# Shaping a minibinder against an FMN-binding domain protein

The target is an FMN-binding domain-containing protein from Eubacteriales. Its binding site spans strands, loops and a stretch of helix, mixing nonpolar side chains with several arginines.

Target sequence: MKKFISGLMVGVTLMTGIAYATGTQIEVSFRPLKYYVDGIEKAPPTDQAGFIYNGRTYVPLKFVSETLGKEVKWDGDTSSIHIGGKTVATETQINHLHNYEDGTYRGMFADRGDIQVSVEFKLENNIVTDISFRQLYHGGKDYRTEKEDEVMIGLRGQYEQLIHHLVGKDIRESLHHLYEPGNVVTEDVDAFTGATLRSGKVISAVRDALNRGVYKY

The binder is a helical miniprotein of 92 residues.

Starting sequence: MEDEPEELYQMVWRNALRVAKKAGMEDIIAVLNRKTEGQSARSFFEENIKALIALFHKHYQAAKKDGSVSPELLEEIEIALDQLLFIHQEPQ

Backbone model:
């Protein structure tokens, strides 16, 4: 639900009289925000605190982008922001690795009201010792048990390759390998667009699991 | 989980009811049937999600321990619980 802060623009304009004012003032709330990026707590510089405005959290773009490994550049000539251009070094990932609690993790990916991917995995010293799908749904069908539709069986195979890649590896590093699923899935090149979409769903489900912490039910 | 679409809440509600009926969980059926005509599933869960999680967890543990339901139904019960946990979020 959006909150509206009304009246602030009028107050600023009235202080400048008839002159054309080029600025909007807003009232914001500062709170001690904590950020977890891939389950790892990160903090922006203390002079760049995030804030709450109209019930929404606004955070420094540079902080978020760089913790995700993306460069941010401002182009003052065009008033444009360029994110990505070049991947900020993998080194940042290694220097501040979070130690995940040993145990079982469960996470899900949902899109448009449909839970499509649900995973369970076990971590020991951040190493995935076991991972499997609890749900692998689309259009009301469970791909885990499909035995007649060759297309769906092939799609399940791609999902299985993606999660199998994580087994025996440190989740803090191996999850990023799924960003380039072509290095993981052995399917024909013509299926790469689908593999990229499926990899994104797996990544999202694993991230959800890591964010929730050890499953205790 | 904040702005999850109403369709997700409707799906979770329907699946919870289907599983509860299949497993004969009358206490859960009673809670799910508190949802009134015209009440959104999101609004229903805001009031009832903690109770449903507790009841599904209790039934799951009992069924797992005594082997009273088929392995397939036990999995359906666990999935329904997992879906409730997925849509549940503690207030900040």
């Amino acid at each position: 639900m959006k909150k509206f802060i009304s009246g602030l623009m009028v107050g600023v304009t009235l202080m400048t009289g008839i002159a054309y004012a080029t600025g909007t003032q807003i009232e914001v709330s500062f709170r001690p925000l904590k950020y977890y990026v891939d389950g790892i707590e990160k903090a922006p510089p203390t002079d760049q605190a995030g804030f709450i405005y109209n019930g929404r959290t606004y955070v420094p773009l540079k902080f978020v982008s760089e913790t995700l490994g993306k460069e941010v550049k401002w182009d003052g000539d065009t008033s444009s922001i360029h994110i990505g251009g070049k991947t900020v070094a993998t080194e940042t990932q290694i220097n501040h690795l979070h130690n995940y609690e040993d145990g079982t993790y469960r996470g899900m990916f949902a899109d448009r009201g449909d839970i499509q991917v649900s995973v369970e995995f076990k971590l020991e010293n951040n190493i995935v010792t076991d991972i499997s799908f609890r749900q692998l749904y689309h259009g009301g069908k469970d791909y885990r048990t499909e035995k007649e539709d060759e297309v769906m069986i092939g799609l399940r195979g791609q999902y299985e390759q993606l999660i199998h890649h994580l087994v025996g590896k440190d989740i803090r590093e191996s999850l990023h390998h799924l960003y380039e699923p072509g290095n993981v899935v052995t399917e024909d090149v013509d299926a790469f667009t689908g593999a990229t979409l499926r990899s994104g769903k797996v990544i999202s489900a694993v991230r959800d699991a890591l964010n929730r912490g050890v499953y205790k039910y | 989980m904040e702005d999850e679409p109403e369709e997700l809440y409707q799906m979770v509600w329907r699946n919870a009811l289907r599983v509860a009926k299949k497993a004969g969980m009358e206490d859960i059926i009673a809670v799910l049937n508190r949802k009134t005509e015209g009440q959104s599933a999101r609004s229903f869960f805001e009031e009832n999600i903690k109770a449903l999680i507790a009841l599904f967890h209790k039934h799951y543990q009992a069924a797992k321990k005594d082997g009273s339901v088929s392995p397939e139904l036990l999995e359906e019960i666990e999935i329904a619980l997992d879906q409730l946990l997925f849509i549940h979020q503690e207030p900040q």

All structures and binding outcomes here are computed predictions, not measurements. Each step makes one substitution in the working design, the best variant so far.

## Helices 1 and 4

Problem 1. Is L8Y predicted to improve on the starting design?

Solution. No, it is a large step backward. Binder Leu8, in helix 1, rests against target Gly113 and Ile115. With tyrosine there, the complex cannot be modelled reliably. The larger, rigid ring may not fit so close to the target's backbone, and leucine stays.

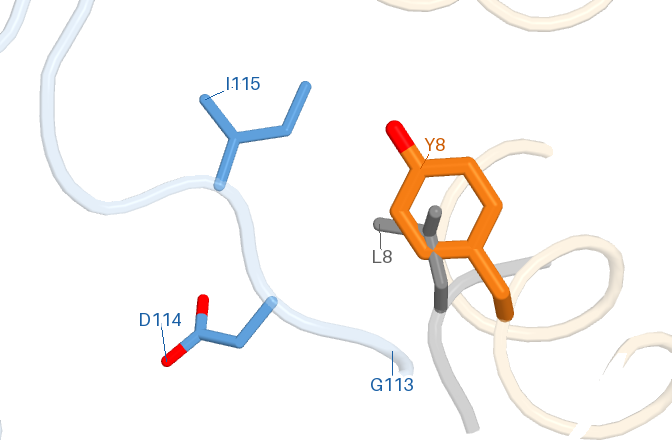
L8Y is shown with the old side chain in gray, the new one in orange, and target Gly113, Asp114 and Ile115 in blue. Dashes in these pictures mark polar contacts in a single prediction; some don't hold up in repeat predictions, and the text doesn't count them.

Problem 2. True or false: D82S is expected to cost the binder some of its binding.

Solution. True, and the predicted loss is large. Binder Asp82, in helix 4, forms salt bridges with target Arg106 and Arg134, touches Met108 and hydrogen-bonds to Tyr215. The serine variant has no dependable placement on the target, plausibly because a short, neutral side chain cannot pair with the two arginines. Aspartate stays.

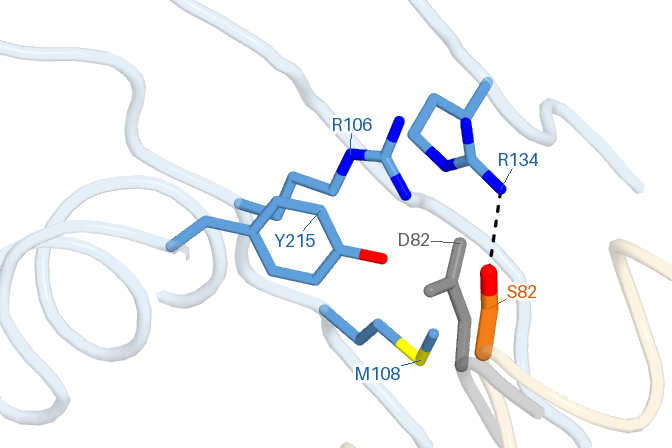
D82S is shown with target Arg106, Met108, Arg134 and Tyr215.

## The terminal loops and the end of helix 4

Problem 3. Say we put E4F into the binder. Is the prediction a gain, a loss or no real change?

Solution. A gain. Binder Glu4, in the N-terminal loop, has no consistent partner, whereas phenylalanine lies against target Asn54 and Gly55. A flat ring probably suits the backbone that glycine leaves exposed. The binder also shifts, bringing its Glu7 against target Arg112 and Gly113, and its Gln89 into a hydrogen bond with target Arg56. E4F is carried forward.

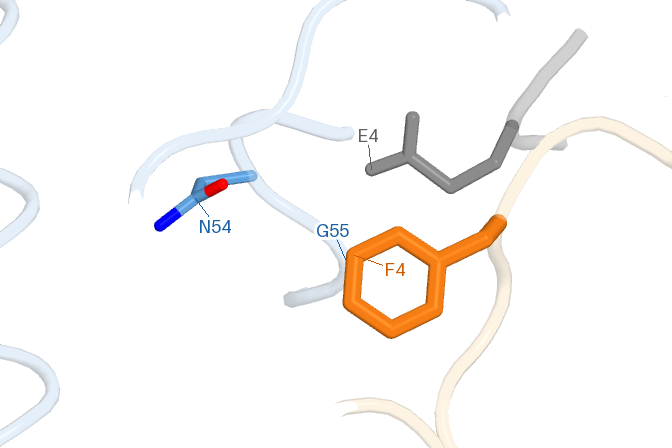
E4F is shown with target Asn54 and Gly55.

Problem 4. True or false: E2S weakens predicted binding.

Solution. False; it barely shifts. Binder Glu2, in the same loop, touches target Gly55 and forms a salt bridge with Arg56. Serine only grazes Gly55, and binder Gln92 leaves target Arg212. The bridge seems to add little, as is common for exposed charges on flexible ends. Glu2 stays.

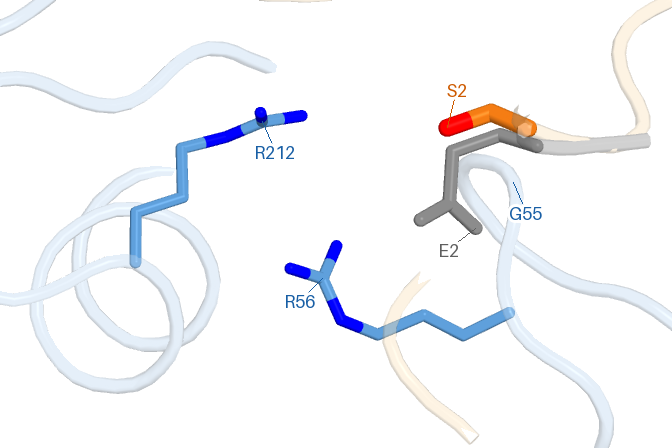
E2S is shown with target Gly55, Arg56 and Arg212.

Problem 5. Is Q89G predicted to improve on the working design?

Solution. No, the two are roughly equal. Binder Gln89, in the C-terminal loop, hydrogen-bonds to target Arg56, while glycine merely brushes target Arg212. Binder Pro5 also loses contact with target Arg112. Neither lost contact appears essential, and the substitution is not kept.

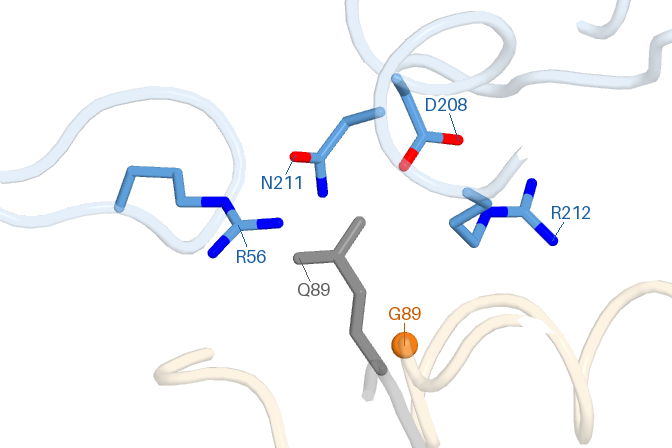
Q89G is shown with target Arg56, Asp208, Asn211 and Arg212.

Problem 6. True or false: L85Q would cost the binder some predicted binding.

Solution. True, modelled binding falls. Binder Leu85, in helix 4, lies against target Tyr215 and Tyr217. Glutamine preserves the backbone hydrogen bond to target Arg212 and the Tyr217 contact, but loses Tyr215. A polar amide is probably a poorer match for two aromatic rings than leucine's branched hydrocarbon. Leucine stays.

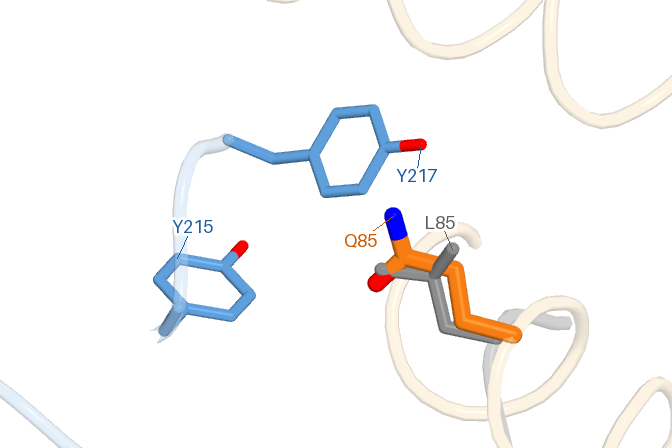
L85Q is shown with target Tyr215 and Tyr217.

Problem 7. Say we introduce F4V. Gain, loss or no real change in predicted binding?

Solution. A loss. Binder Phe4 covers target Asn54 and Gly55, but valine scarcely reaches Gly55. Binder Glu7, Phe86 and Gln89 also lose their respective contacts with target Gly113, Ile115 and Arg56. Since both glutamate and valine trail phenylalanine, the ring's reach and breadth seem to matter beyond being nonpolar. Phe4 stays.

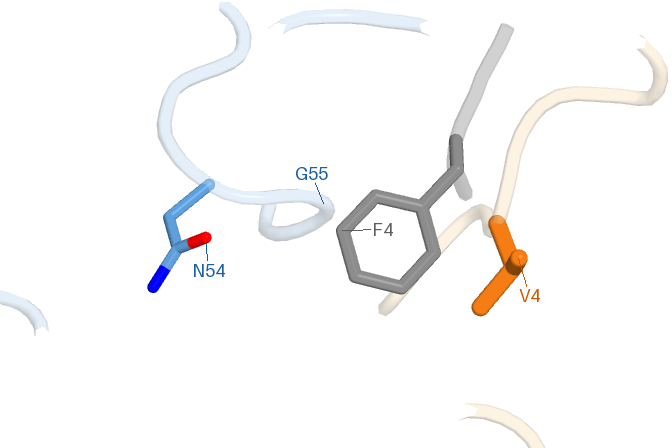
F4V is shown with target Asn54 and Gly55.

## Helix 4 and the loop leading into it

Problem 8. True or false: S68E makes a weaker binder in the prediction.

Solution. False; computed binding hardly moves. Neither serine nor glutamate at this loop position holds a contact with the target, which likely explains why the added charge is tolerated. Binder Glu7 slips off target Gly113 without evident cost. The working design is unchanged.

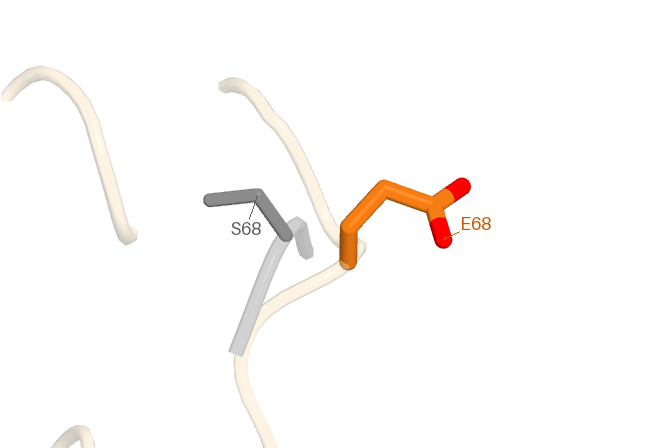
S68E is shown with no target residue near enough to draw.

Problem 9. Is E78D predicted to be an improvement on the working design?

Solution. Yes, a large one. Binder Glu78, in helix 4, forms salt bridges with target Arg106 and Arg134 and leans on the latter. Aspartate, one carbon shorter, gives up that packing but keeps both bridges.

Nearby, binder Glu75 switches its bridge from target Arg144 to Arg134, and binder Asp82 adds packing with target Arg106 and a bridge to Arg212. Binder Glu7 loses target Arg112 and Gly113. The shorter acid may let helix 4 settle better among the arginines. E78D joins E4F in the working design.

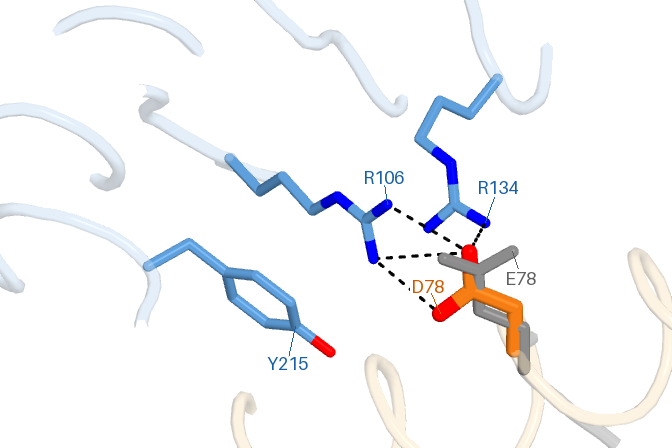
E78D is shown with target Arg106, Arg134 and Tyr215.

## The helical face and the C-terminal tail

Problem 10. True or false: L8F is expected to cost some binding.

Solution. True, predicted binding drops sharply. Binder Leu8 now sits against target Ala110 and Gly113. Phenylalanine keeps both and adds Ile115, while binder Glu7 gains target Gly113 and binder Asp82 stops packing against target Arg106. These contacts alone do not explain so large a drop. Together with L8Y, it suggests that aromatic bulk fits poorly here, with or without a hydroxyl. Leucine stays.

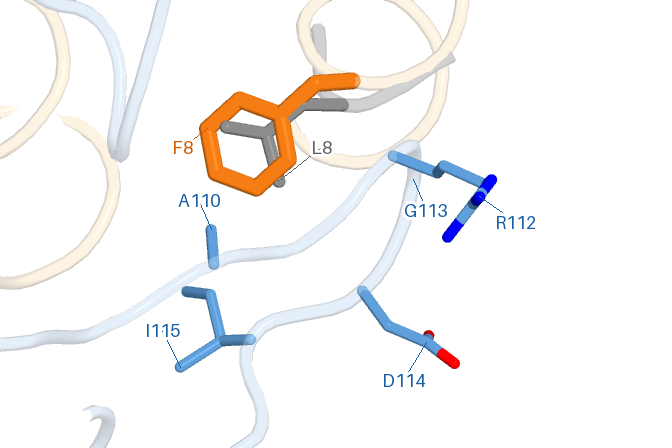
L8F is shown with target Ala110, Arg112, Gly113, Asp114 and Ile115.

Problem 11. Say we make Y60F. Does predicted binding rise, fall or hold?

Solution. It holds. Binder Tyr60, in helix 3, only skims target Tyr217, and phenylalanine does the same. The hydroxyl appears to contribute little at this edge of the interface. The substitution is not kept.

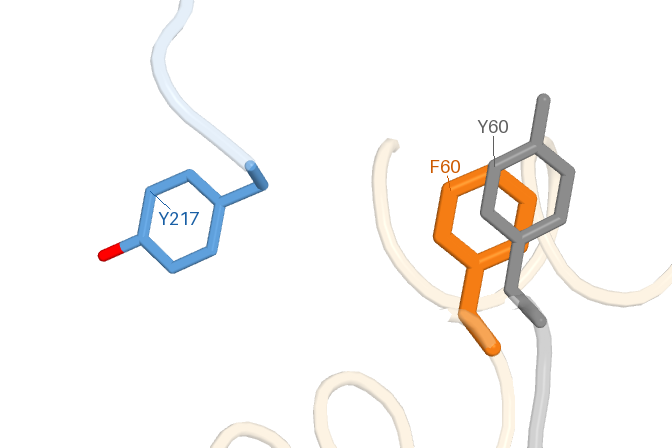
Y60F is shown with target Tyr217.

Problem 12. True or false: Q83N weakens modelled binding.

Solution. False; it is about the same. Binder Gln83, in helix 4, touches target Met108 and Ile115 and hydrogen-bonds to Gln135. The shorter asparagine loses Met108 but keeps the other two, and binder Asp82 stops packing against target Arg106. The position seems to tolerate a shorter reach, but Gln83 stays.

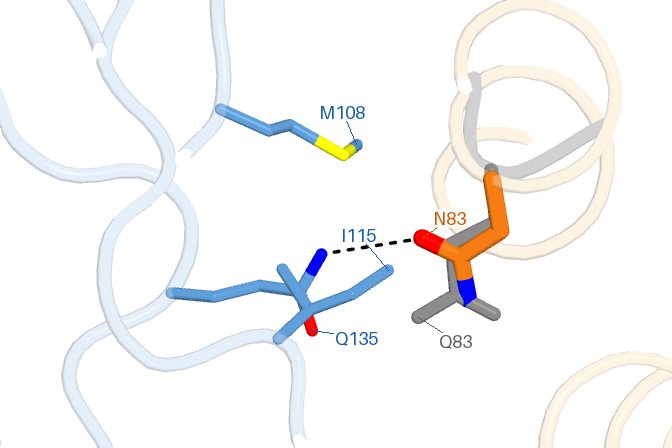
Q83N is shown with target Met108, Ile115 and Gln135.

Problem 13. Does the prediction favor Q92F over the working design?

Solution. No, they are roughly level. Binder Gln92, at the C terminus, rests on target Asn211. Phenylalanine instead makes a backbone hydrogen bond to target Arg56, and the backbones of binder Glu90 and Pro91 bond to target Arg56 and Thr57, respectively. The tail may simply trade one arrangement for an equivalent one. Gln92 stays.

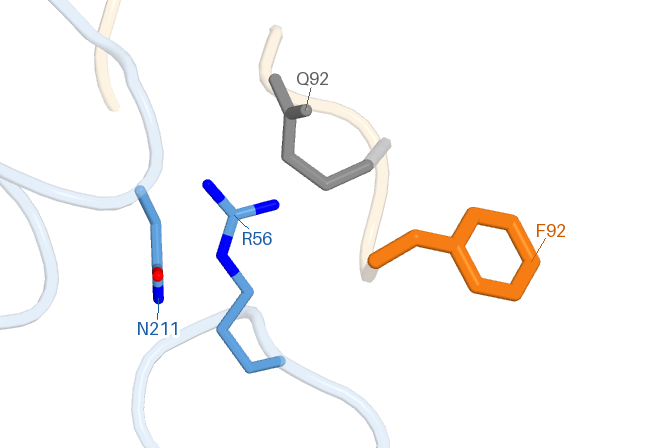
Q92F is shown with target Arg56 and Asn211.

Problem 14. True or false: Q83M would cost the binder some predicted affinity.

Solution. False; predicted affinity is retained. Methionine keeps glutamine's contact with target Ile115 but loses Met108 and the hydrogen bond to Gln135, while binder Leu81 gains target Tyr217. With asparagine also tolerated, binder position 83 appears to require neither an amide nor one exact length. The working design is unchanged.

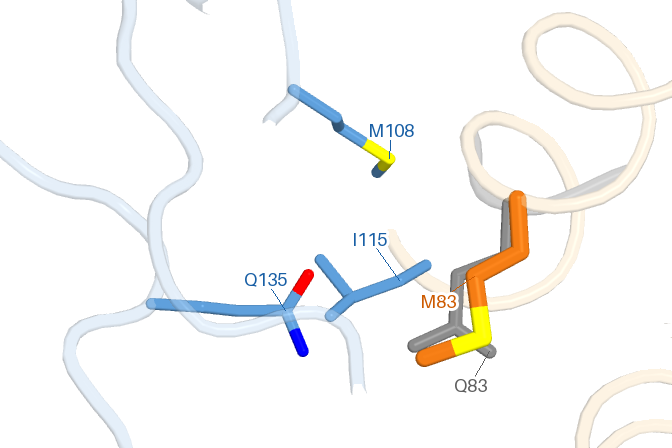
Q83M is shown with target Met108, Ile115 and Gln135.

## Charged positions across the interface

Problem 15. Say we build in E7K. Gain, loss or no real change in computed binding?

Solution. No real change. Binder Glu7, in helix 1, now makes only glancing contact with target Arg112 and Gly113, and lysine just grazes Gly113. The side chain is probably too loosely engaged for its charge to matter. Glu7 stays.

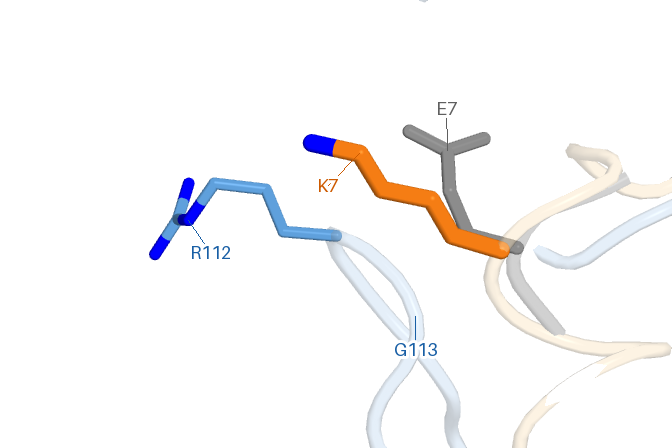
E7K is shown with target Arg112 and Gly113.

Problem 16. True or false: D78W is predicted to make a weaker binder.

Solution. True, it is predicted to be far weaker. Binder Asp78 bridges target Arg106 and Arg134, whereas the tryptophan variant yields no trustworthy bound structure. Tryptophan removes the charge and adds considerable bulk, and either could be responsible. Aspartate stays.

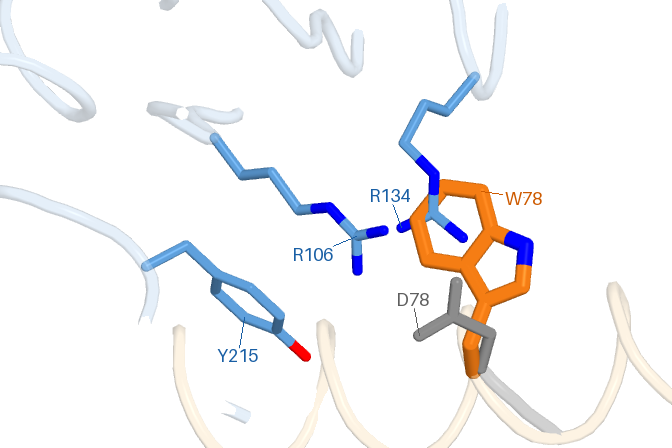
D78W is laid onto the earlier design's pose, with target Arg106, Arg134 and Tyr215.

Problem 17. Is E2R predicted to improve on the working design?

Solution. Yes, it is an improvement. Binder Glu2 by now only brushes target Gly55 and Arg56. Arginine hydrogen-bonds to the backbone of target Asn54 and forms a salt bridge with Asp208, though it approaches the like charge of target Arg212. Binder Glu7, Phe86 and Pro91 gain contacts with target Arg112, Ile115 and Arg56, respectively, while binder Gln89 loses a hydrogen bond to target Asp208.

Serine made little difference here in an earlier working design, so the gain likely comes from arginine's reach and positive charge rather than from removing an acid. E2R is carried forward.

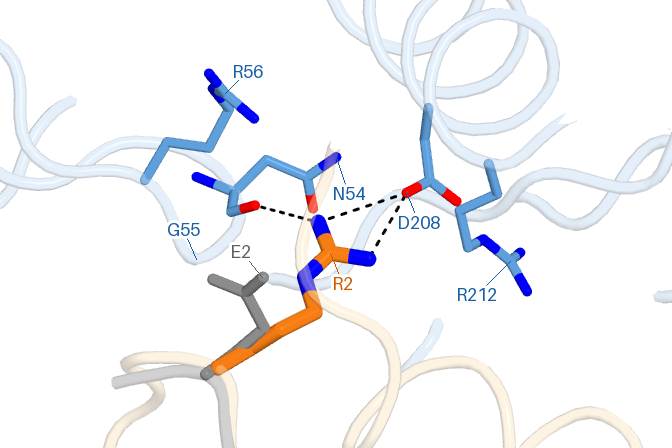
E2R is shown with target Asn54, Gly55, Arg56, Asp208 and Arg212.

## The whole interface

The best design of the series combines E2R, E4F and E78D, and is predicted to bind far better than the start.

Final sequence: MRDFPEELYQMVWRNALRVAKKAGMEDIIAVLNRKTEGQSARSFFEENIKALIALFHKHYQAAKKDGSVSPELLEEIDIALDQLLFIHQEPQ

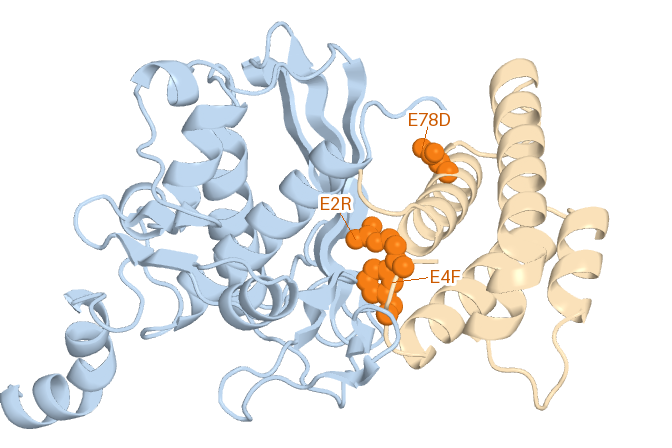
The final complex is shown with the target in pale blue, the binder in pale orange, and side chains that differ from the start as orange spheres.

The predictions favor an acidic stretch on binder helix 4 facing target Arg106 and Arg134. At binder position 78, aspartate does much better than the longer glutamate or bulky tryptophan, and at 82 it does much better than serine.

Beside those charges, they favor well-fitted nonpolar side chains: binder Leu8 against target Ala110 and Gly113, and binder Leu85 against target Tyr215 and Tyr217. Binder Phe86 also packs broadly, including against target Met108 and Ile115, though no substitution tests it. In the binder's N-terminal loop, they favor phenylalanine at position 4, over target Asn54 and Gly55, and arginine at position 2, reaching target Asp208.

The substitutions tried at binder positions 7, 60, 68, 83, 89 and 92 leave predicted binding about the same. The predictions argue against an aromatic ring at 8, a small side chain such as valine at 4, a polar amide at 85, and losing the acid at 78 or 82.